Student: The site on this bacterial DUF4258 domain-containing protein mixes acidic and basic side chains with aromatic and nonpolar ones. How does a nanobody cover such a surface without leaving charges stranded away from water?

The target sequence is: MKLKYTEHLENRLKLRKIDHDLPGKIFEQANEVYYDDETKYYVAIMEVNLYNKKRDVMVAFDYEDDIVKLLTIHPLKEGQKENRVRNGRWRKA

The starting nanobody is: QLQLVESGGGLVQAGGSMRLSCAASRNLEDFLMGWHRQAPGKQRELVAKIYGDVIGYADSVKGRFTISRDNTKNTVYLQMNSLKVEDTAVYYCAAVDYSEGESYWGQGTQVTVSS

Computed backbone of the complex, before any changes:
Amino acid sequence: MKLKYTEHLENRLKLRKIDHDLPGKIFEQANEVYYDDETKYYVAIMEVNLYNKKRDVMVAFDYEDDIVKLLTIHPLKEGQKENRVRNGRWRKA
Amino acid sequence: QLQLVESGGGLVQAGGSMRLSCAASRNLEDFLMGWHRQAPGKQRELVAKIYGDVIGYADSVKGRFTISRDNTKNTVYLQMNSLKVEDTAVYYCAAVDYSEGESYWGQGTQVTVSS
């Protein structure tokens, strides 16, 4: 399965000064993957070192044939993951 | 805070076309924008979404509906062609901000397709 970064993700990495390899690393290594029932995209979540602090970081992605498109990357604030899982928006994939 | 206002709905005959607009109170570039609809007695469903350079549609509207965005006007559009009676619903514009985790919704605009 090929990984492809969207133009939006490429721009976000540059703007936010995030290592270009990080979204792919999170997608490939994350043990937590959810389906976001509101956006209809998947999210992969992994604790990584970002901006000199360990934090949960999510990568949103979708499947298109045999291609995985990585759409965006965001650090999560404390409690955000738990709230979205608890309220049913993020469902274990 | 983001405010969304839908417009463009109304009555249309089957086979006709209609364009919905969703005006936002600020720039939409970092938001996942979507059009949802809710027919009477049914659950709300996502019909079209746009995020950056990626667009998606529900199977029931593929080939008939087109979502687009004009960032200079902070507006998202839904062009609906070849309308069917089953497209009758209230159509809602929604925005998702992954950073803050909040969803924003408009009040909706009624689309009624008559045979």
């Amino acid at each position: 399965m090929k990984l492809k970064y969207t133009e939006h993700l490429e721009n976000r990495l540059k703007l936010r000064k995030i290592d270009h390899d990080l979204p792919g690393k999170i997608f490939e290594q994350a043990n937590e993957v959810y389906y976001d029932d509101e956006t209809k995209y998947y999210v992969a979540i992994m604790e990584v070192n970002l901006y000199n602090k360990k934090r949960d970081v999510m990568v949103a992605f979708d499947y298109e044939d045999d291609i995985v498109k990585l759409l965006t990357i965001h650090p999560l604030k404390e409690g955000q993951k738990e709230n979205r899982v608890r309220n049913g928006r993020w469902r274990k994939a | 805070q983001l405010q969304l206002v839908e417009s463009g709905g109304g009555l249309v005959q089957a086979g006709g076309s209609m364009r919905l607009s969703c005006a936002a109170s600020r720039n939409l570039e970092d938001f996942l924008m979507g059009w949802h609809r809710q027919a009477p007695g049914k659950q709300r469903e996502l019909v079209a979404k746009i995020y950056g350079d990626v667009i998606g549609y529900a199977d029931s509207v593929k080939g008939r509906f087109t979502i687009s965005r004009d960032n200079t006007k902070n507006t998202v559009y839904l062009q609906m062609n070849s309308l069917k009676v089953e497209d009758t619903a209230v159509y809602y514009c929604a925005a998702v901000d992954y950073s803050e985790g909040e969803s924003y919704w408009g009040q909706g605009t009624q689309v009624t397709v008559s045979s």

Tutor: We can compare swaps, each made on the best design so far, the incumbent. All the structures and binding effects here are computed, not measured. Numbering runs sequentially along each chain and follows no antibody scheme.

Student: What happens with L32R in CDR1 and Y51E in CDR2?

Tutor: That design is expected to reduce affinity greatly. In the start, binder Leu32 rests against target Thr39 and Tyr41, while binder Tyr51 touches target Leu71 and hydrogen-bonds to His8 and Thr72. The variant cannot be placed reliably. Burying new charges may be costly, but neither swap can be blamed alone. The start remains the incumbent.

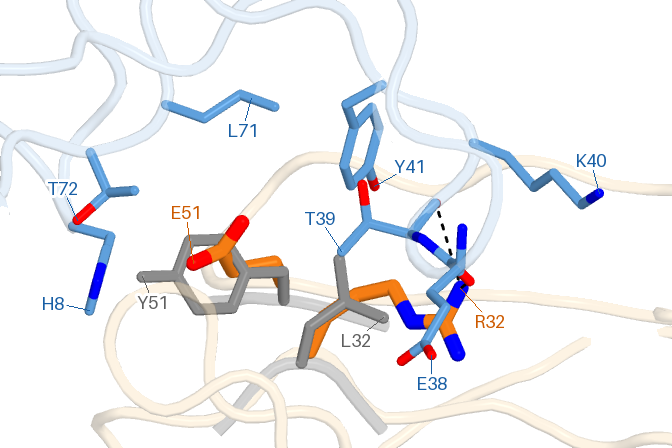
L32R and Y51E near target His8, Thr39, Tyr41 and Thr72, with old side chains gray, new ones orange and target residues blue. In every panel, a dashed line is a polar contact in that particular model; a bond that most other predictions lack is treated as absent in the text.

Student: What about V54D in CDR2 with S99A in CDR3?

Tutor: These are expected to enhance affinity, and both carry forward. Binder Val54 lies against target Thr6 and Leu71. Aspartate keeps the Leu71 contact, hydrogen-bonds to target Tyr41 and forms a salt bridge with Lys69. Binder Ala99 loses serine's backbone hydrogen bond to target Gln80. Elsewhere, binder Lys49 gains a salt bridge to target Asp62, and binder Tyr98 a hydrogen bond to target Thr39. The new charge pairs plausibly help, though the swaps are not separated.

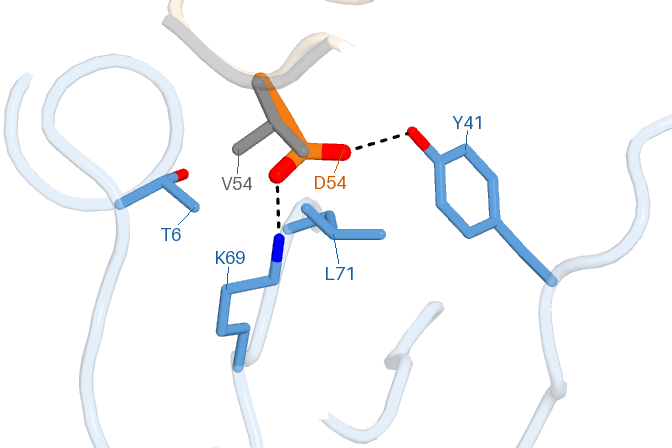
V54D with target Thr6, Tyr41, Lys69 and Leu71.

Student: And S103D, in CDR3?

Tutor: It is expected to enhance affinity greatly, giving a new incumbent. Serine hydrogen-bonds to target Glu38 and Arg89, whereas aspartate makes salt bridges with target Arg84 and Arg89. A carboxylate probably suits those arginines better than a neutral hydroxyl does. Arg44 in the binder's framework also pairs with target Glu38.

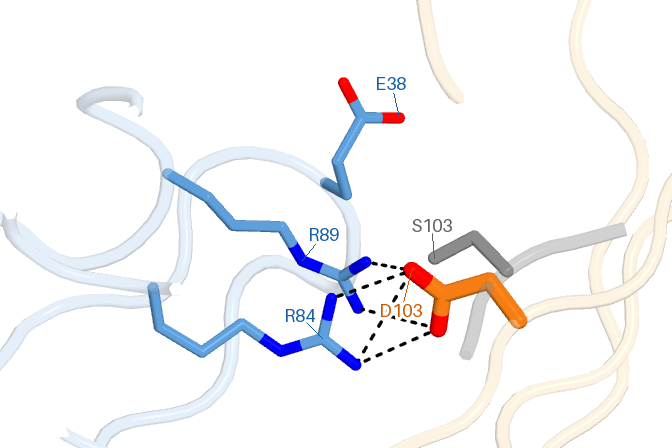
S103D with target Glu38, Arg84 and Arg89.

Student: How do K49V and Y51H, both in CDR2, fare?

Tutor: A large reduction in affinity is expected. Binder Lys49 hydrogen-bonds to the target backbone at Thr39 and Lys40, leans on Tyr41 and pairs with Asp62. Valine cannot supply those polar bonds, and histidine offers a smaller ring than binder Tyr51. With no dependable model of the complex, either explanation is tentative.

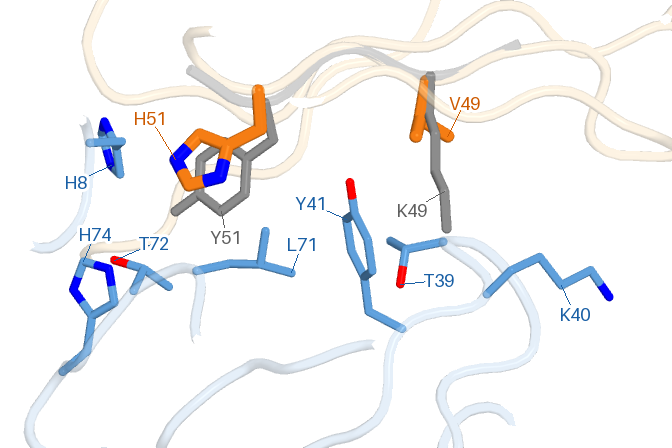
K49V and Y51H laid onto the incumbent's pose, near target His8, Thr39, Lys40 and Tyr41.

Student: Suppose L32K is combined with Y98A in CDR3?

Tutor: Affinity is expected to fall sharply. Binder Tyr98 nestles against target Met58, Ala60, Thr72 and His74. Alanine removes that ring, while lysine brings charge to leucine's nonpolar contact. No trustworthy bound arrangement emerges to show which matters more.

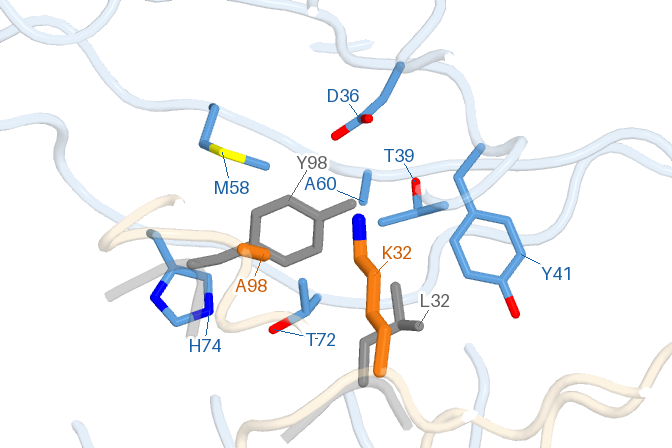
L32K and Y98A with target Thr39, Tyr41, Met58 and His74.

Student: What does K49H do alone?

Tutor: It is expected to reduce affinity severely, and the binder's placement becomes uncertain. Histidine is shorter than lysine and mostly neutral, so it probably cannot serve both the target backbone and Asp62.

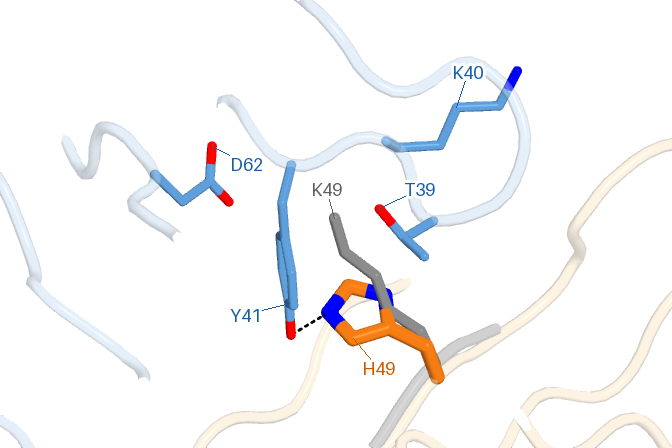
K49H with target Thr39, Lys40, Tyr41 and Asp62.

Student: And Y98H?

Tutor: This swap is expected to reduce affinity greatly. Histidine still touches target Thr39 and Met58 but loses Ala60, Thr72 and His74, and its backbone bonds to target Arg84 in place of Gln80. The salt bridges from binder Arg44 and Lys49 disappear too. The smaller, more polar ring seems to fill the space poorly.

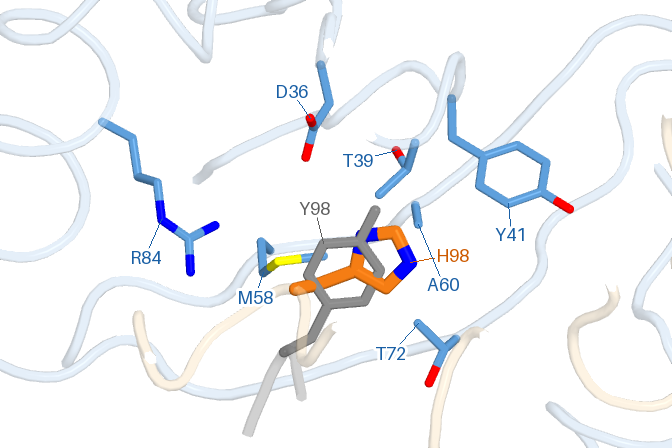
Y98H with target Thr39, Met58, Ala60, Thr72 and Arg84.

Student: What comes of Y51I with G52Y, its CDR2 neighbour?

Tutor: Much lower affinity is expected. Binder Tyr51 contacts target His8, Tyr41, Leu71 and Thr72, but isoleucine keeps only His8. The new binder Tyr52 lies against target Glu7 and His8 and hydrogen-bonds to Asn11, while binder Lys49 loses its salt bridge. A ring next door apparently cannot stand in for the original.

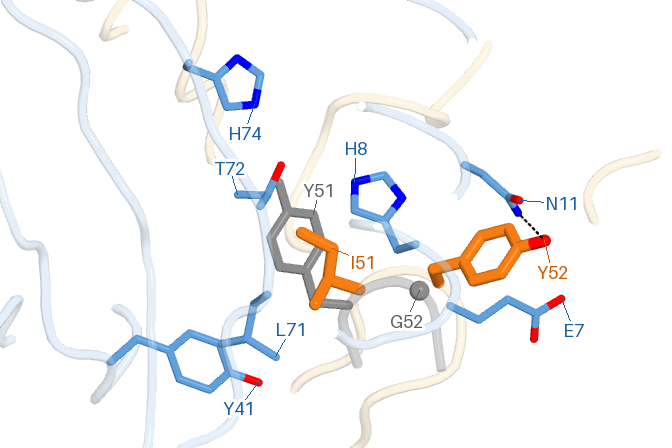
Y51I and G52Y with target Glu7, His8, Asn11, Leu71 and Thr72.

Student: What about Y98A by itself?

Tutor: It is expected to reduce affinity steeply, even with binder Leu32 intact. The complex cannot be modelled with confidence, but a methyl group presumably leaves the target surface around Met58 and Ala60 uncovered.

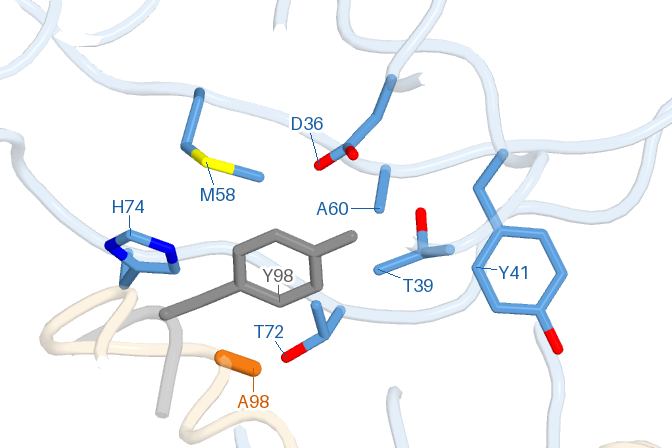
Y98A with target Met58, Ala60, Thr72 and His74.

Student: How does Y98F with D103Y compare?

Tutor: Expected affinity drops far below the incumbent's. Phenylalanine keeps much of the ring's packing but loses the hydrogen bond to target Thr39. Binder Tyr103 hydrogen-bonds to target Asp36 and touches Glu38, Thr39 and Arg89, but gives up the arginine salt bridges. Those new contacts probably do not repay the lost charge pairing.

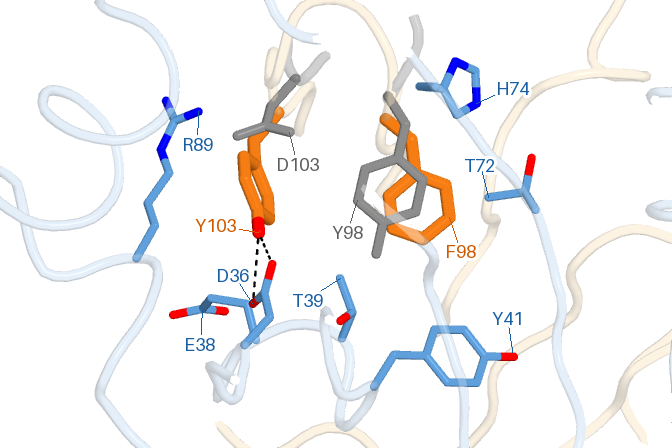
Y98F and D103Y with target Asp36, Glu38, Thr39 and Arg89.

Student: And Y98F alone?

Tutor: It is expected to reduce affinity, though less than the pair, which suggests D103Y does harm there. Phenylalanine retains target Met58, Ala60, Thr72 and His74 but has no hydroxyl to offer Thr39. That hydroxyl seems useful, although neighbouring contacts shift as well.

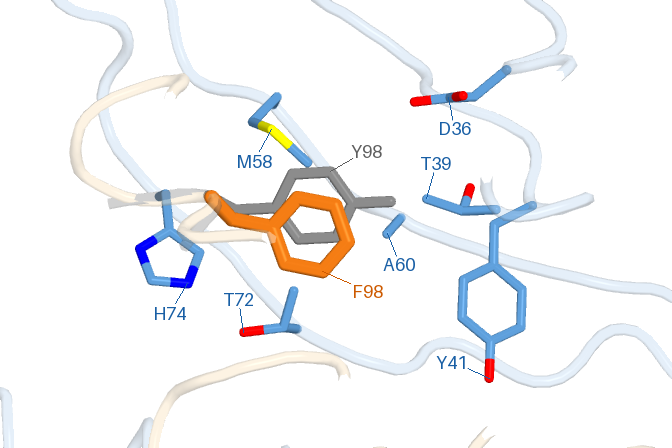
Y98F with target Thr39, Met58, Ala60 and His74.

Student: What if D53Q in CDR2 accompanies Y98Q?

Tutor: Together they are expected to reduce affinity greatly. Binder Gln53 replaces a close approach of like charges with a hydrogen bond to target Glu7, but loses aspartate's bonds to the target backbone at Glu7 and His8. Binder Gln98 only grazes the surface that tyrosine covers, and several salt bridges vanish elsewhere. Losing the ring may be explanation enough, so the effect of D53Q stays unknown.

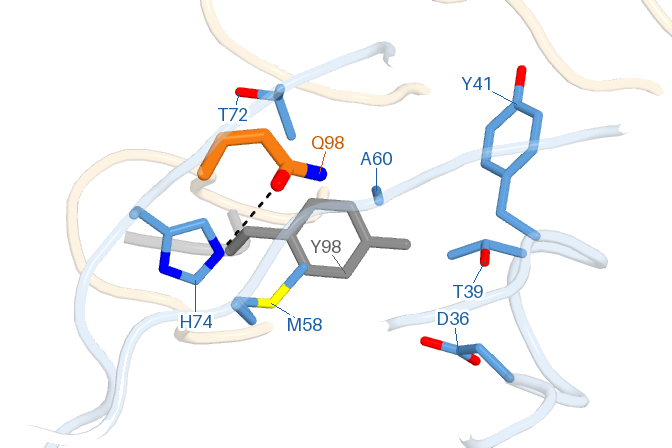
Y98Q with target Met58, Ala60, Thr72 and His74.

Student: What about L28I in CDR1 and E100N in CDR3?

Tutor: This design is expected to enhance affinity and becomes the incumbent. Binder position 28 makes no lasting target contact with either side chain. At binder position 100, a salt bridge to target Lys77 becomes a hydrogen bond. The contacts do not explain the gain, and neither swap can take the credit alone.

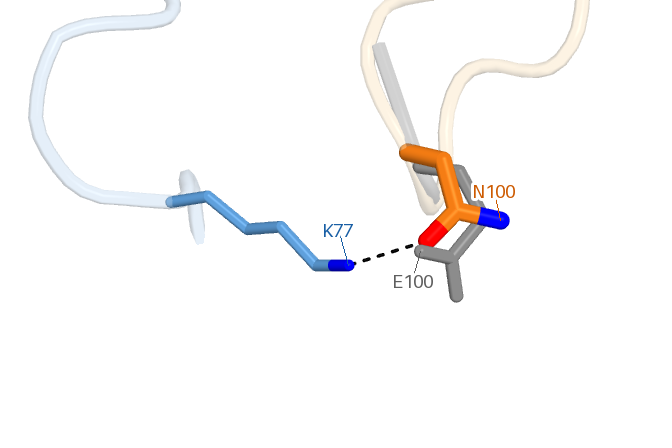
E100N with target Lys77.

Student: How do Y98M and A99T fare?

Tutor: They are expected to reduce affinity. In the incumbent, binder Tyr98 sits against target Met58, Thr72 and His74. Methionine lies against Tyr41 and Thr72 instead, and binder Thr99 reaches target Arg12. CDR3 gains other polar contacts, but binder Lys49 loses target Asp62. The rearranged loop may compensate only partly for the missing ring.

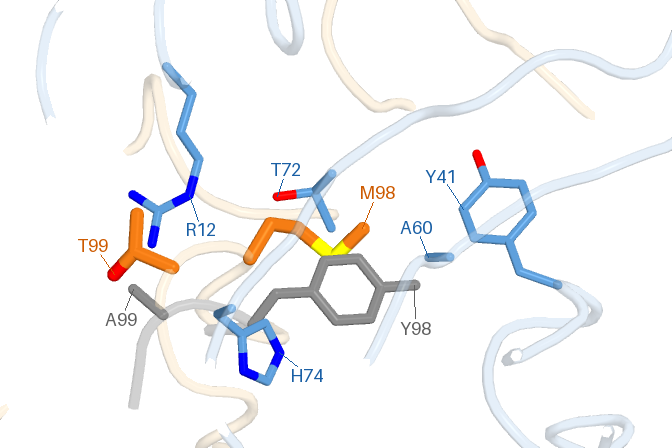
Y98M and A99T near target Arg12, Tyr41 and Thr72, with the old binder laid onto the new pose.

Student: What does L32K do by itself?

Tutor: A large loss of affinity is expected. Lysine touches target Thr39 and Tyr41 just as leucine does, but gains no salt bridge. The likely cost is shielding a charge from water without a partner. Binder Asp54 also ends up near the like charge of target Asp62.

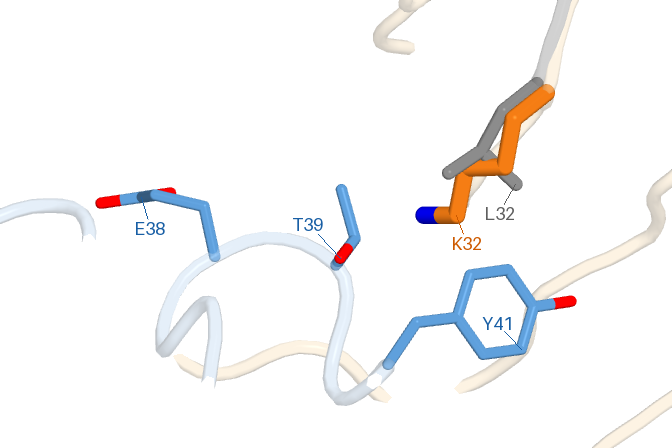
L32K with target Glu38, Thr39 and Tyr41.

Student: And E29T in CDR1 with Y51H?

Tutor: That pair is expected to reduce affinity. Binder position 29 only brushes target His8 either way. Binder His51 keeps target His8, Leu71 and Thr72, but loses the Tyr41 contact and the hydrogen bond to Thr72. Its shorter reach is a plausible cause, though the swap is not isolated.

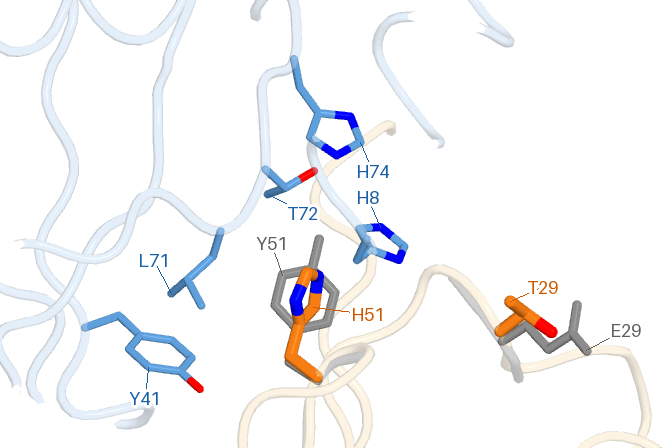
E29T and Y51H with target His8, Tyr41, Leu71 and Thr72.

Student: What happens with K49L and N100L?

Tutor: They are expected to reduce affinity greatly, and no reliable binding geometry appears. Leucine side chains cannot reproduce the polar bonds of binder Lys49, or the bond from binder Asn100 to target Lys77. Given K49H, losing the lysine could suffice.

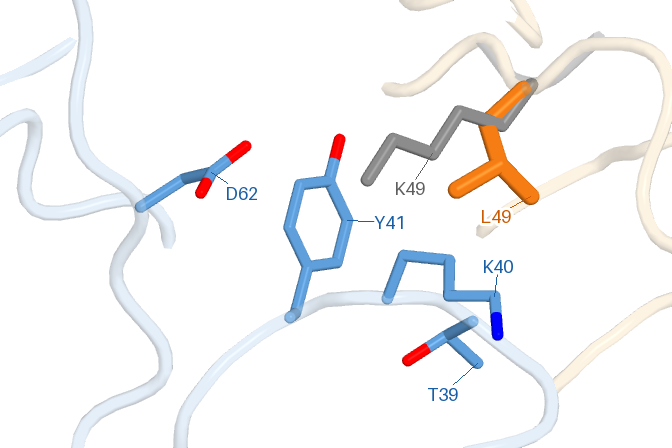
K49L laid onto the incumbent's pose, near target Thr39, Lys40, Tyr41 and Asp62.

Student: And K49I with A99H?

Tutor: Affinity is expected to be much reduced, again with no credible placement. Binder Ala99 hardly meets the target, and what histidine does there is unknown. Isoleucine lacks lysine's charged tip, which probably matters for the target backbone and Asp62.

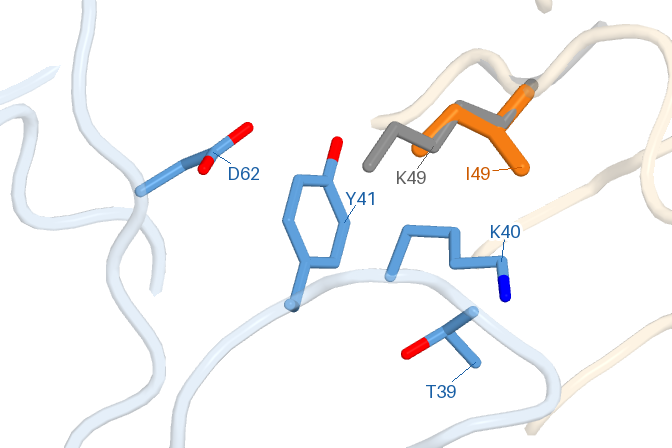
K49I laid onto the incumbent's pose, beside target Thr39, Lys40, Tyr41 and Asp62.

Student: Which design is best overall?

Tutor: The one carrying L28I, V54D, S99A, E100N and S103D. Together these are expected to enhance affinity greatly over the start, and the interface is predicted with confidence.

Its sequence is: QLQLVESGGGLVQAGGSMRLSCAASRNIEDFLMGWHRQAPGKQRELVAKIYGDDIGYADSVKGRFTISRDNTKNTVYLQMNSLKVEDTAVYYCAAVDYANGEDYWGQGTQVTVSS

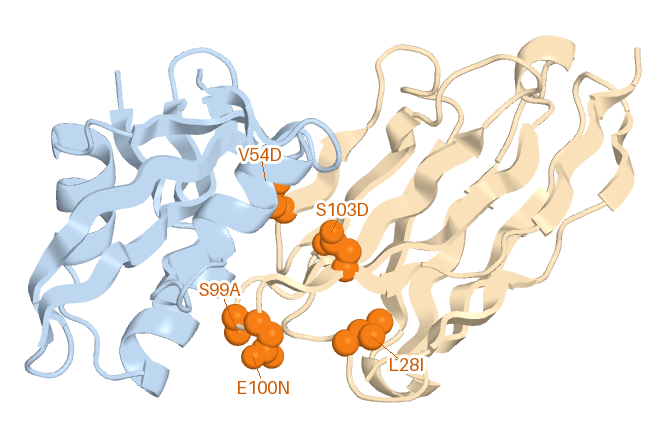
The whole final complex, with the target pale blue, the binder pale orange and side chains that differ from the start as orange spheres.

Student: So what does this target want from a binder?

Tutor: The predictions favor uncharged packing groups combined with well-placed charges. For packing, they favor binder Leu32 against target Thr39 and Tyr41, binder Tyr51 across target His8, Tyr41, Leu71 and Thr72, and binder Tyr98 against target Met58, Thr72 and His74.

For charges, they favor binder Lys49 reaching the target backbone and Asp62, and binder Asp103 facing target Arg84 and Arg89. Binder Asp54 by target Lys69 and binder Asn100 by target Lys77 also appear suitable, though their support comes from paired swaps.

They argue against a positive charge at binder position 32, a shorter or nonpolar residue at 49, and giving up the acid at 103. Every replacement tried for either tyrosine comes with lower predicted affinity, even phenylalanine at 98.